Annotated walk-through: step-by-step redesign of a nanobody against a thioredoxin family protein

The target is a thioredoxin family protein from Actinotalea fermentans.

Target: MGSDGRVVLYVRAGCHLCATGREVVAGVTEELGVPFNEVDIDVSPSTRSLFGELVPAVTVDGVLVDHWRIDPMRLRRALAGSA

Starting nanobody, numbered sequentially along the chain: QVQLVETGGGLVQPGGSLRLSCTASGFTVEDSLMTWYRQAPGKQRELVAVIFSGTDRTNYTDSVRGRFTISRDNTKNMVYLQMNSLKPEDTAVYYCNVVENNSWGQGTQVTVSS

A model of the two together, with the target as the first chain:
Amino acid sequence: MGSDGRVVLYVRAGCHLCATGREVVAGVTEELGVPFNEVDIDVSPSTRSLFGELVPAVTVDGVLVDHWRIDPMRLRRALAGSA
Amino acid sequence: QVQLVETGGGLVQPGGSLRLSCTASGFTVEDSLMTWYRQAPGKQRELVAVIFSGTDRTNYTDSVRGRFTISRDNTKNMVYLQMNSLKPEDTAVYYCNVVENNSWGQGTQVTVSS
């Protein structure tokens, strides 16, 4: 099960774009039959430091795929291309 | 098409410094969110530093904050990573990238050994 948690969505409380970003990530991952993890960046200093002002941000296998207004096609391509 | 060429790696002693360069073509660095990653043997690529499009705003992973500086030269279409106070834990192949791109460069090896 090396693919479990491959997709991570980084969010923060009070983030205006985060609900829309979550809808995009949830839709794409559901379509492709893979899970995603949601991380509140404020729960640790390291995620806050790296992802501050980048939220919502989505990574696949640790690689940043998109941020703010997340494009579902970019996420689909990242998941299709990373076998 | 998008190409990214990383240079400037090498062997240094702990506490030393290196400046990595990333030559970008096929897109404009100024208009892009540019990133540096590193990958140690047997590990996943780790996002290290970010420089935002259109500004000098930067973010860093906690282990390099205060030691590494990402910057860019928009006239040369280049991105840099100044690495100071290097530690053995910083040993890795370093890659630059841009958010939209899945075509990685060759990377540049940084080895910090006592």

The structures below are computed models, and each outcome is a predicted change in binding, not one measured at the bench.

1. The first reference is the starting nanobody, and step 1 makes one mutation, p.Arg57Ser, in CDR2. The variant is predicted to bind much more weakly. In the reference, binder Arg57 forms a salt bridge with target Glu53; Ser57 keeps only a hydrogen bond to it. Nearby, binder Asn59 loses its hydrogen bond to the backbone of target Gly52. Losing a charge pair probably contributes. The reference stays as it was.

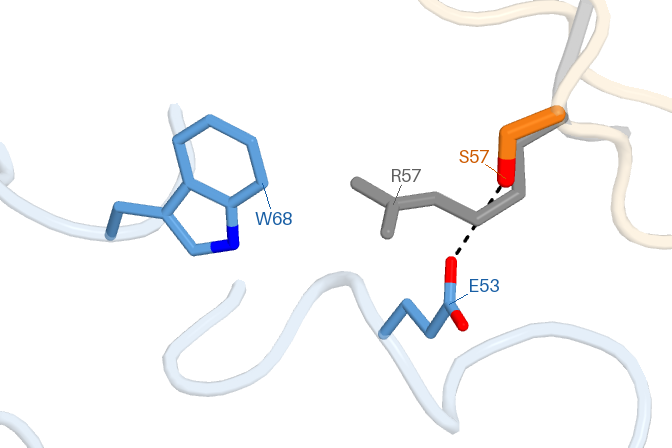
Close-up of p.Arg57Ser, old side chain gray and new one orange, with target Glu53 and Trp68 in blue. In every panel, a dashed line is a polar contact in that particular model; the text goes by what most predictions agree on, which may be fewer bonds.

2. Step 2 combines three CDR2 mutations: p.Phe52Leu, p.Ser53Pro and p.Gly54Asn. Together they are predicted to diminish binding. Binder Phe52 packs against target Glu53, Leu54 and Trp68, whereas Leu52 reaches only Leu54 and Trp68. Positions 53 and 54 have no steady target contact before or after. Asn59 again loses its bond to the Gly52 backbone. The smaller, non-aromatic side chain may matter, but the three changes cannot be separated. The reference is kept.

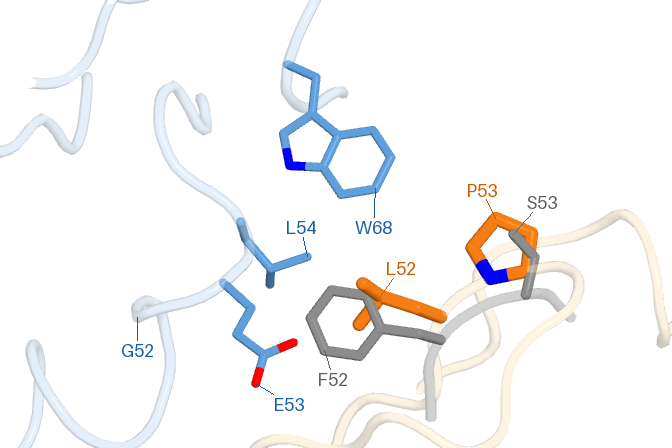
Close-up of p.Phe52Leu and p.Ser53Pro, with target Gly52, Glu53, Leu54 and Trp68.

3. Step 3 brings p.Leu33Ser in CDR1, p.Ser53Glu in CDR2 and p.Glu100Ser in CDR3. This trio is predicted to bind more tightly, and all three mutations are carried forward. Binder Leu33 only packs on target His67; Ser33 packs there and adds a hydrogen bond. Glu53 of the binder now rests on target Trp68. Ser100 gives up the salt bridge with target Arg74 but still packs on it, and gains a backbone-to-backbone hydrogen bond with Val65. A polar side chain plausibly suits His67 better than leucine, though no single mutation can take the credit.

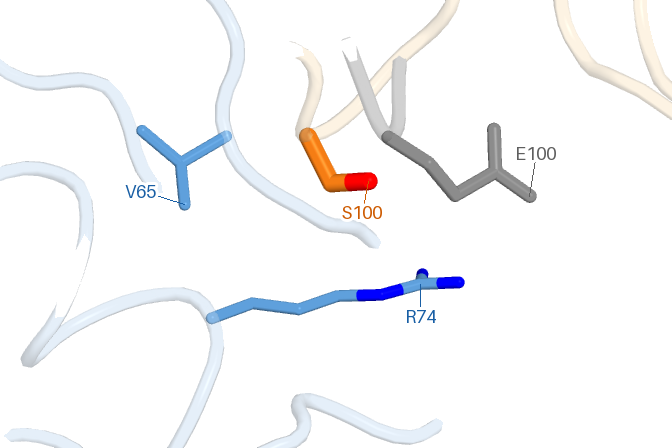
Close-up of p.Glu100Ser, with target Val65 and Arg74.

4. Step 4 tests p.Phe52Ser alone in CDR2. It is predicted to boost binding, so Ser52 joins the reference. The serine keeps contact with target Trp68 but gives up Glu53 and Leu54. Binder Asn59 loses its hydrogen bonds to the backbone of Leu50 and Gly52, yet now packs on Leu54, while Val50 gains contact with Leu64 and Arg57 packs on Glu53. A likely reason is size: with the bulky ring gone, neighboring side chains can meet the target.

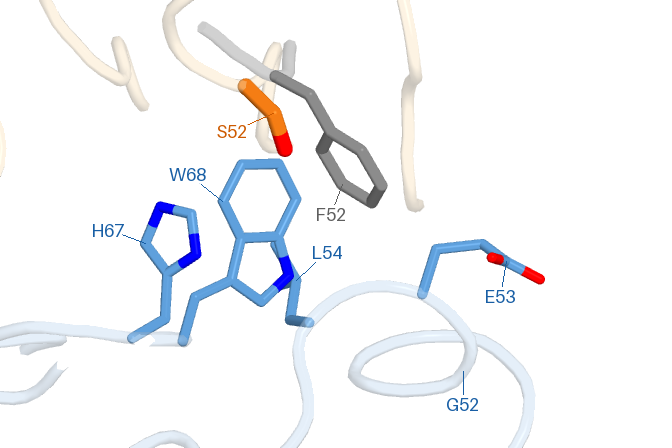
Close-up of p.Phe52Ser, with target Gly52, Glu53, Leu54, His67 and Trp68.

5. Step 5 makes p.Glu53Phe in CDR2 with p.Ser100Met and p.Asn102Leu in CDR3. Predicted binding is about the same, and the reference does not change. Phe53 packs on target His67 and Trp68, where Glu53 only grazes Trp68. Met100 still packs on Arg74 but loses the backbone hydrogen bond with Val65, and Leu102 finds Ala78. The gains and losses may simply offset one another.

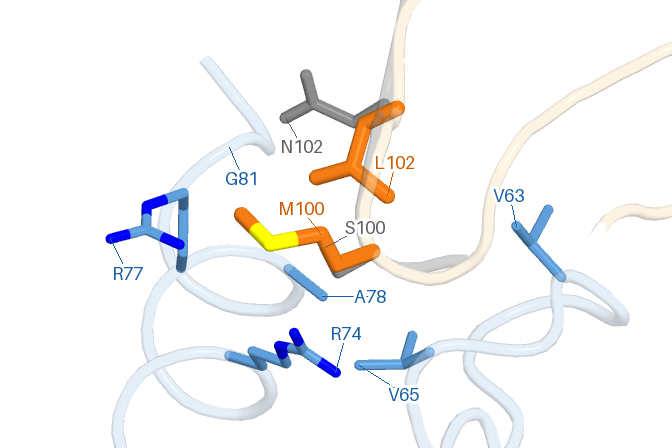
Close-up of p.Ser100Met and p.Asn102Leu, with target Val63, Val65, Arg74, Arg77, Ala78 and Gly81.

6. Step 6 joins p.Ser33Leu and p.Thr35Arg in CDR1 to p.Val50Ala in CDR2. The variant is predicted to bind much more weakly, and the reference stands. There, Ser33 hydrogen-bonds to target His67, Thr35 lightly touches Leu64, and Val50 packs on Leu54 and Leu64. The model does not place the variant reliably on the target, so its new contacts cannot be read. Trimming Val50 would remove nonpolar surface, one possible factor among three.

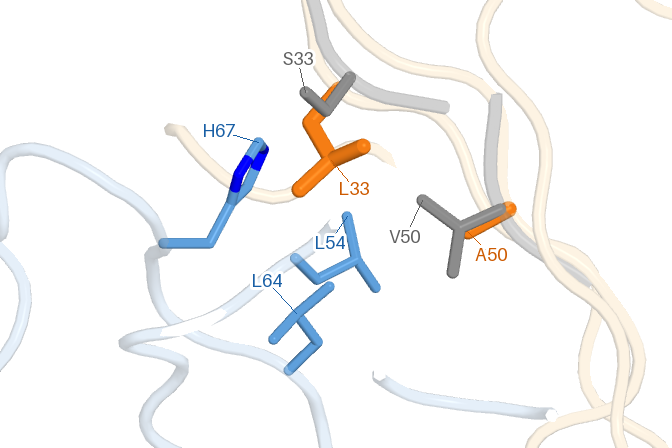
Close-up of p.Ser33Leu and p.Val50Ala, laid onto the earlier design's pose, with target Leu54, Leu64 and His67.

7. Step 7 makes p.Ser33Asp in CDR1, p.Ser52Phe in CDR2 and p.Val99Ala in CDR3. Binding is predicted to drop sharply, and none of the three is kept. In the reference, Ser33 bonds to target His67, Ser52 packs on Trp68, and Val99 packs on Leu64 and Val65. Again the variant has no trustworthy placement. Alanine offers less nonpolar surface than valine, which may hurt, but the blame cannot be divided.

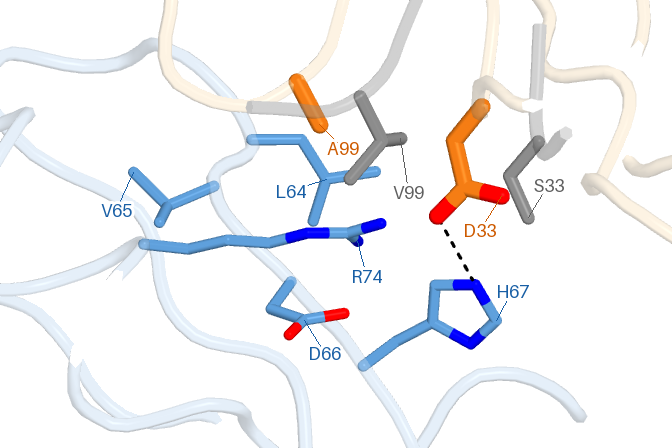
Close-up of p.Val99Ala and p.Ser33Asp, with target Leu64, Val65, Asp66, His67 and Arg74.

8. Step 8 combines p.Ser52Ala and p.Arg57Ser in CDR2 with p.Ser100Pro in CDR3. The trio is predicted to bind more tightly and becomes the reference. Ala52 still packs on target Trp68. Ser57 replaces a salt bridge with target Glu53 by a hydrogen bond, the same exchange that accompanied a large predicted loss in step 1, so its effect seems to depend on context. Pro100 loses the backbone hydrogen bond with Val65 but packs on both Val65 and Arg74. That added nonpolar contact may help, though the mutations are not isolated.

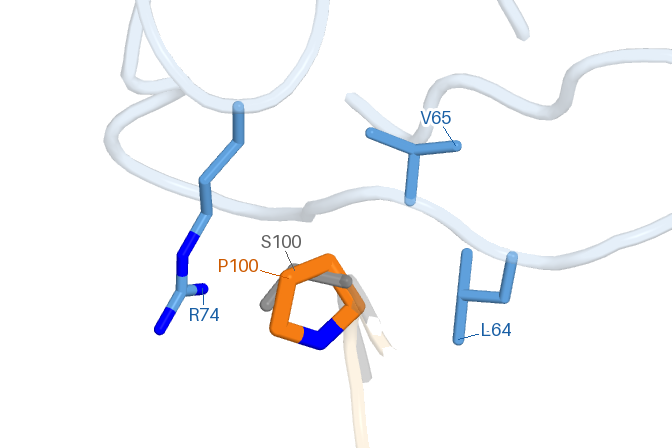
Close-up of p.Ser100Pro, with target Leu64, Val65 and Arg74.

9. Step 9 introduces p.Thr35Ile in CDR1, p.Val50Phe in CDR2 and p.Asn102Trp in CDR3. It is predicted to diminish binding greatly, so the reference remains. Yet contacts grow: Ile35 packs on target Leu64, Phe50 keeps Leu54 and Leu64, and Trp102 adds Val65 and Ala78 to Val63. The visible cost is that binder Asn59 no longer packs on Leu54. Larger side chains may crowd their neighbors.

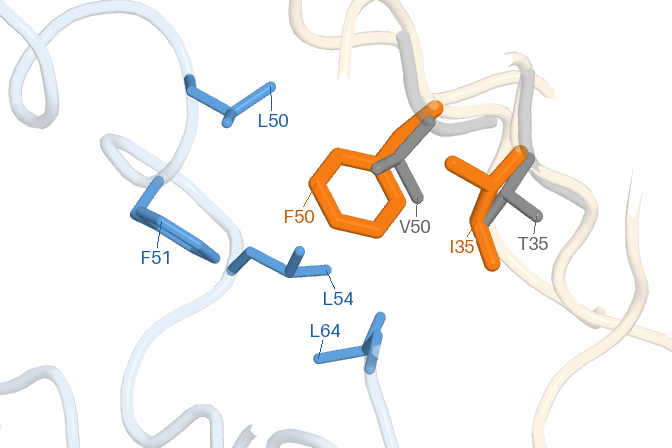
Close-up of p.Val50Phe and p.Thr35Ile, with target Leu50, Phe51, Leu54 and Leu64.

10. Step 10 pairs p.Val50Ile and p.Ala52Arg in CDR2 with p.Asn101Asp in CDR3. Much weaker binding is predicted, and the reference is retained. Ile50 trades target Leu64 for Leu50, Arg52 packs on Leu54 as well as Trp68, and Asp101 grazes Val63 just as Asn101 does. Pro100 loses Val65. A long, charged arginine may sit poorly where alanine fits, but this trio cannot prove it.

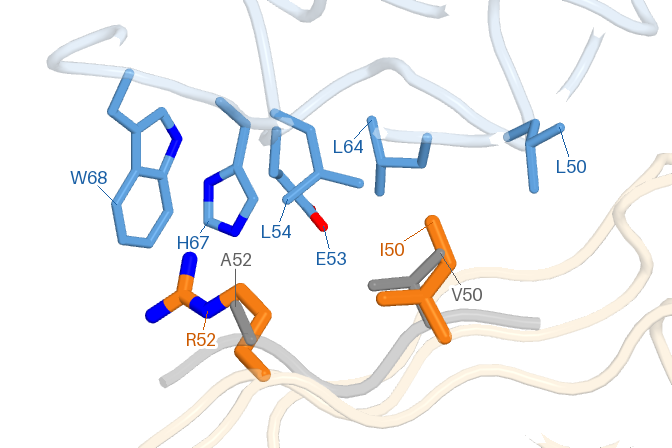
Close-up of p.Ala52Arg and p.Val50Ile, with target Leu50, Glu53, Leu54, Leu64, His67 and Trp68.

11. Step 11 makes p.Ser33Asn in CDR1, p.Val50Pro in CDR2 and p.Pro100Asn in CDR3. The variant is predicted to bind far more weakly, leaving the reference in place. The residues replaced are the Ser33 that bonds to target His67, the Val50 that packs on Leu54 and Leu64, and the Pro100 that packs on Val65 and Arg74. With no dependable model of the variant bound, the contacts cannot say which loss matters.

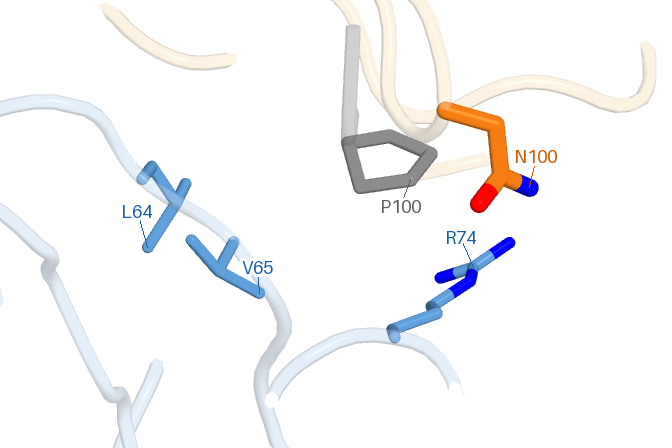
Close-up of p.Pro100Asn, laid onto the earlier design's pose, with target Leu64, Val65 and Arg74.

12. Step 12 brings p.Glu53Met and p.Thr55Met in CDR2 and p.Pro100Tyr in CDR3. Together they are predicted to weaken binding, and the reference holds. Met53 touches target Trp68 as lightly as Glu53 did, while Met55 packs on it more firmly. Tyr100 keeps Arg74 but loses Val65. That lost nonpolar contact may outweigh the gain at Trp68.

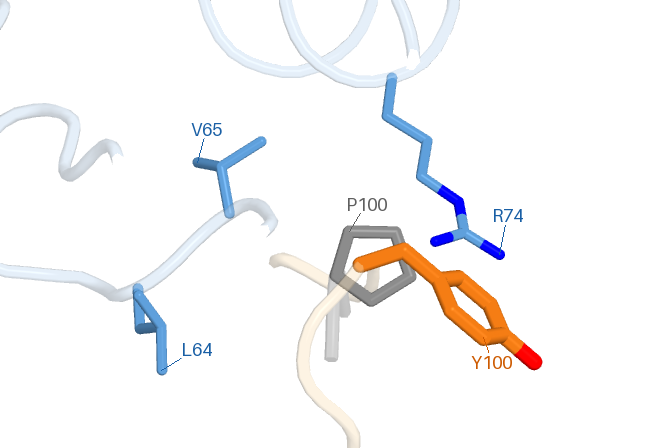
Close-up of p.Pro100Tyr, with target Leu64, Val65 and Arg74.

13. Step 13 combines p.Glu53Leu and p.Asn59Lys in CDR2 with p.Asn101Tyr in CDR3. Predicted binding falls steeply, and the reference is unchanged. Lys59 keeps Asn59's packing on target Leu50, Glu53 and Leu54 and adds a salt bridge with Glu53. Tyr101 packs on Val63 and Val65, while Pro100 loses Val65. Leu53 still only brushes Trp68. These contacts do not explain so large a loss.

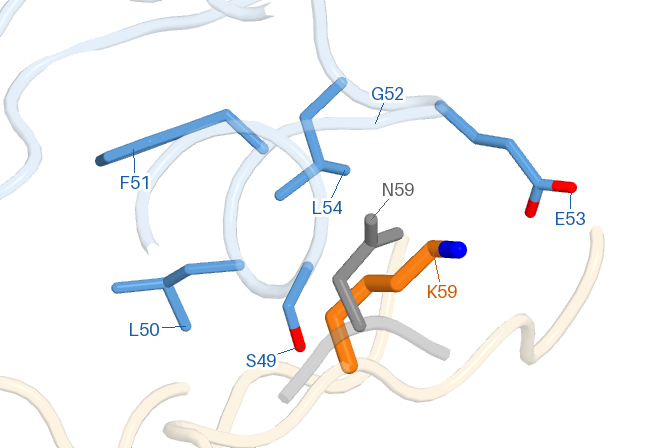
Close-up of p.Asn59Lys, with target Ser49, Leu50, Phe51, Gly52, Glu53 and Leu54.

14. Step 14 tests p.Asn101Leu in CDR3 by itself. Predicted binding is essentially unchanged, and the reference keeps Asn101. Both side chains make only slight contact with target Val63, so swapping a polar one for a nonpolar one plausibly has little to act on.

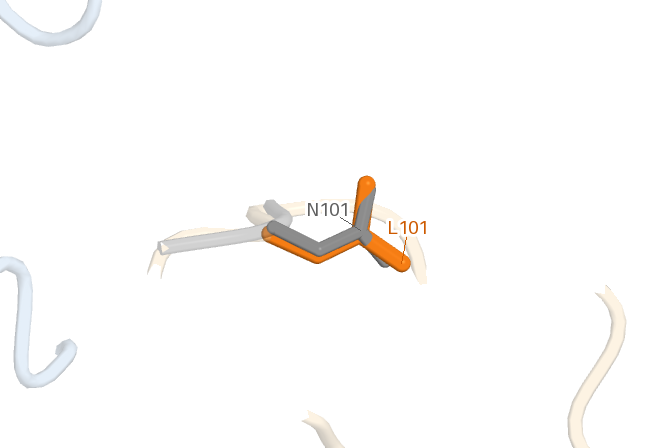
Close-up of p.Asn101Leu; no target residue is close enough to be drawn.

15. Step 15 makes only p.Pro100Ile in CDR3. It is predicted to bind more weakly, so Pro100 stays. Ile100 still packs on target Arg74 but not on Val65. Both side chains are nonpolar, which suggests that shape matters here, not just greasiness.

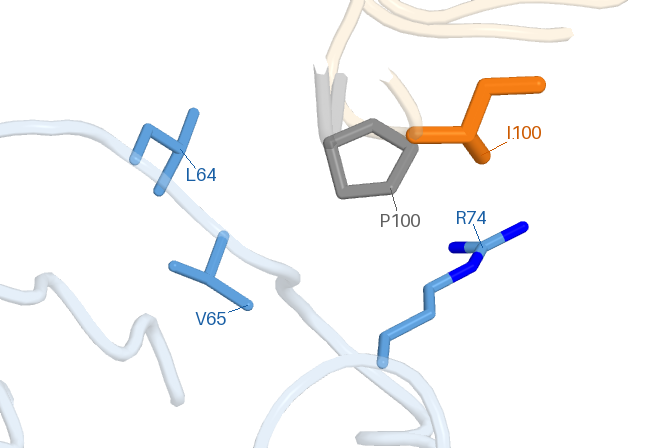
Close-up of p.Pro100Ile, with target Leu64, Val65 and Arg74.

16. Step 16 tries p.Ser33Thr alone in CDR1. No real change in binding is predicted, and the reference keeps Ser33. Thr33 retains the hydrogen bond to target His67 and also packs on it, while binder Val99 loses Val65. The two side chains share a hydroxyl group, which probably explains their similarity.

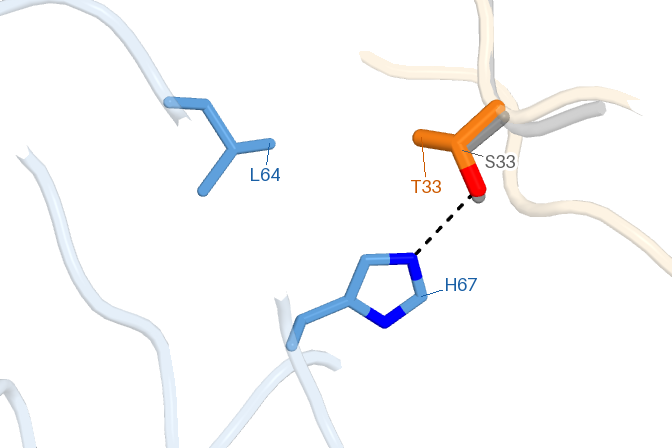
Close-up of p.Ser33Thr, with target Leu64 and His67.

17. Step 17 joins p.Ser33Ala in CDR1 to p.Ser57Arg and p.Asn59Leu in CDR2. The trio is predicted to diminish binding severely, and the reference stays. Ala33 barely reaches target His67 and loses the hydrogen bond; Arg57 loses the one to Glu53 without restoring a salt bridge. Leu59 packs as Asn59 did, but Ala52 leaves Trp68. Lost polar contacts are a reasonable suspect.

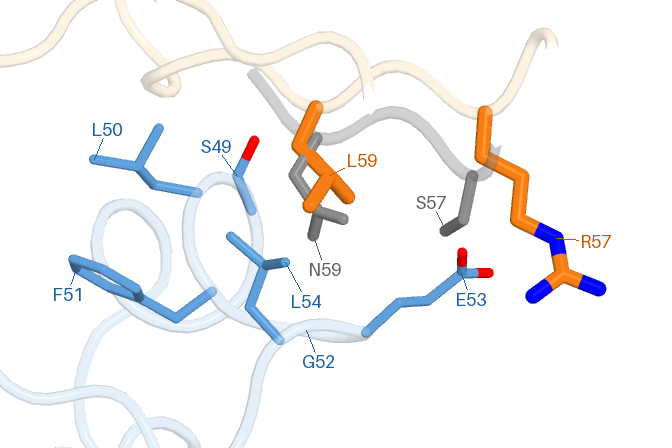
Close-up of p.Asn59Leu and p.Ser57Arg, with target Ser49, Leu50, Phe51, Gly52, Glu53 and Leu54.

18. Step 18 combines p.Ser33Asn and p.Thr35Trp in CDR1 with p.Asn59Lys in CDR2. Much weaker binding is predicted, and the reference is not replaced. It has Ser33 bonded to target His67, Thr35 near Leu64, and Asn59 packed on Leu50, Glu53 and Leu54. The variant's position on the target is too uncertain to show what replaces these contacts.

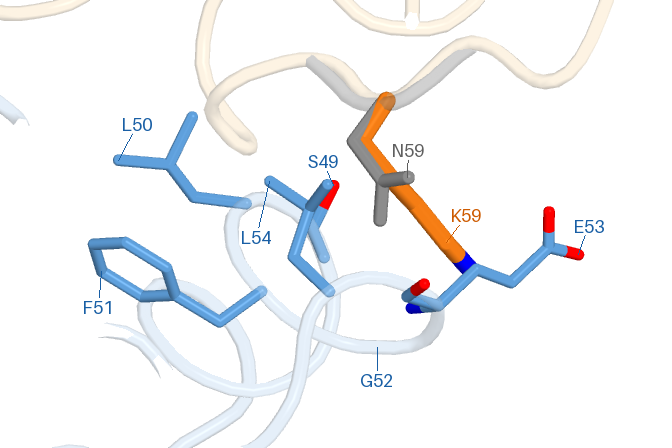
Close-up of p.Asn59Lys, laid onto the earlier design's pose, with target Ser49, Leu50, Phe51, Gly52, Glu53 and Leu54.

The best design overall is the one from step 8, predicted to bind far more tightly than the start. It carries p.Leu33Ser, p.Phe52Ala, p.Ser53Glu, p.Arg57Ser and p.Glu100Pro.

Final nanobody: QVQLVETGGGLVQPGGSLRLSCTASGFTVEDSSMTWYRQAPGKQRELVAVIAEGTDSTNYTDSVRGRFTISRDNTKNMVYLQMNSLKPEDTAVYYCNVVPNNSWGQGTQVTVSS

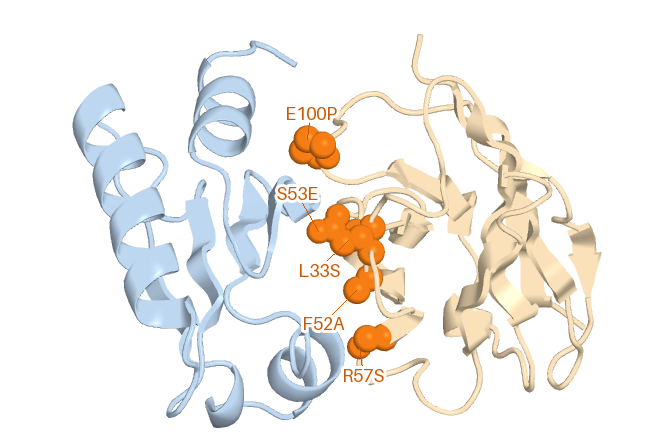
The whole final complex, target pale blue and binder pale orange, with side chains that differ from the start as orange spheres.

What this target wants from a binder

The predictions favor a small hydroxyl side chain at position 33, where serine and threonine both bond to target His67; leucine, aspartate, asparagine and alanine appear only in weaker combinations. Position 52 favors something small against Trp68: serine alone improves on phenylalanine, and alanine is in the best design. At position 100, proline against Val65 and Arg74 is favored, and isoleucine alone is worse.

Valine at 50 and 99 meets the nonpolar patch of Leu54, Leu64 and Val65. Every replacement tried there accompanies a large predicted loss, always alongside other mutations. The same caution applies to Asn59, which packs on Leu50, Glu53 and Leu54: lysine and leucine both fail in company, even when lysine gains a salt bridge. Framework residues Tyr37 and Trp104 on Val63, and Leu47 on Leu50 and Phe51, are never varied, so they are best left alone.

Position 57 depends on context: serine is costly in the starting design but part of the best one. Position 101 tolerates leucine, and the value of glutamate at 53 is unproven. Above all, avoid adding bulk or charge just to gain contacts, because several variants with more contacts are still predicted to bind more weakly.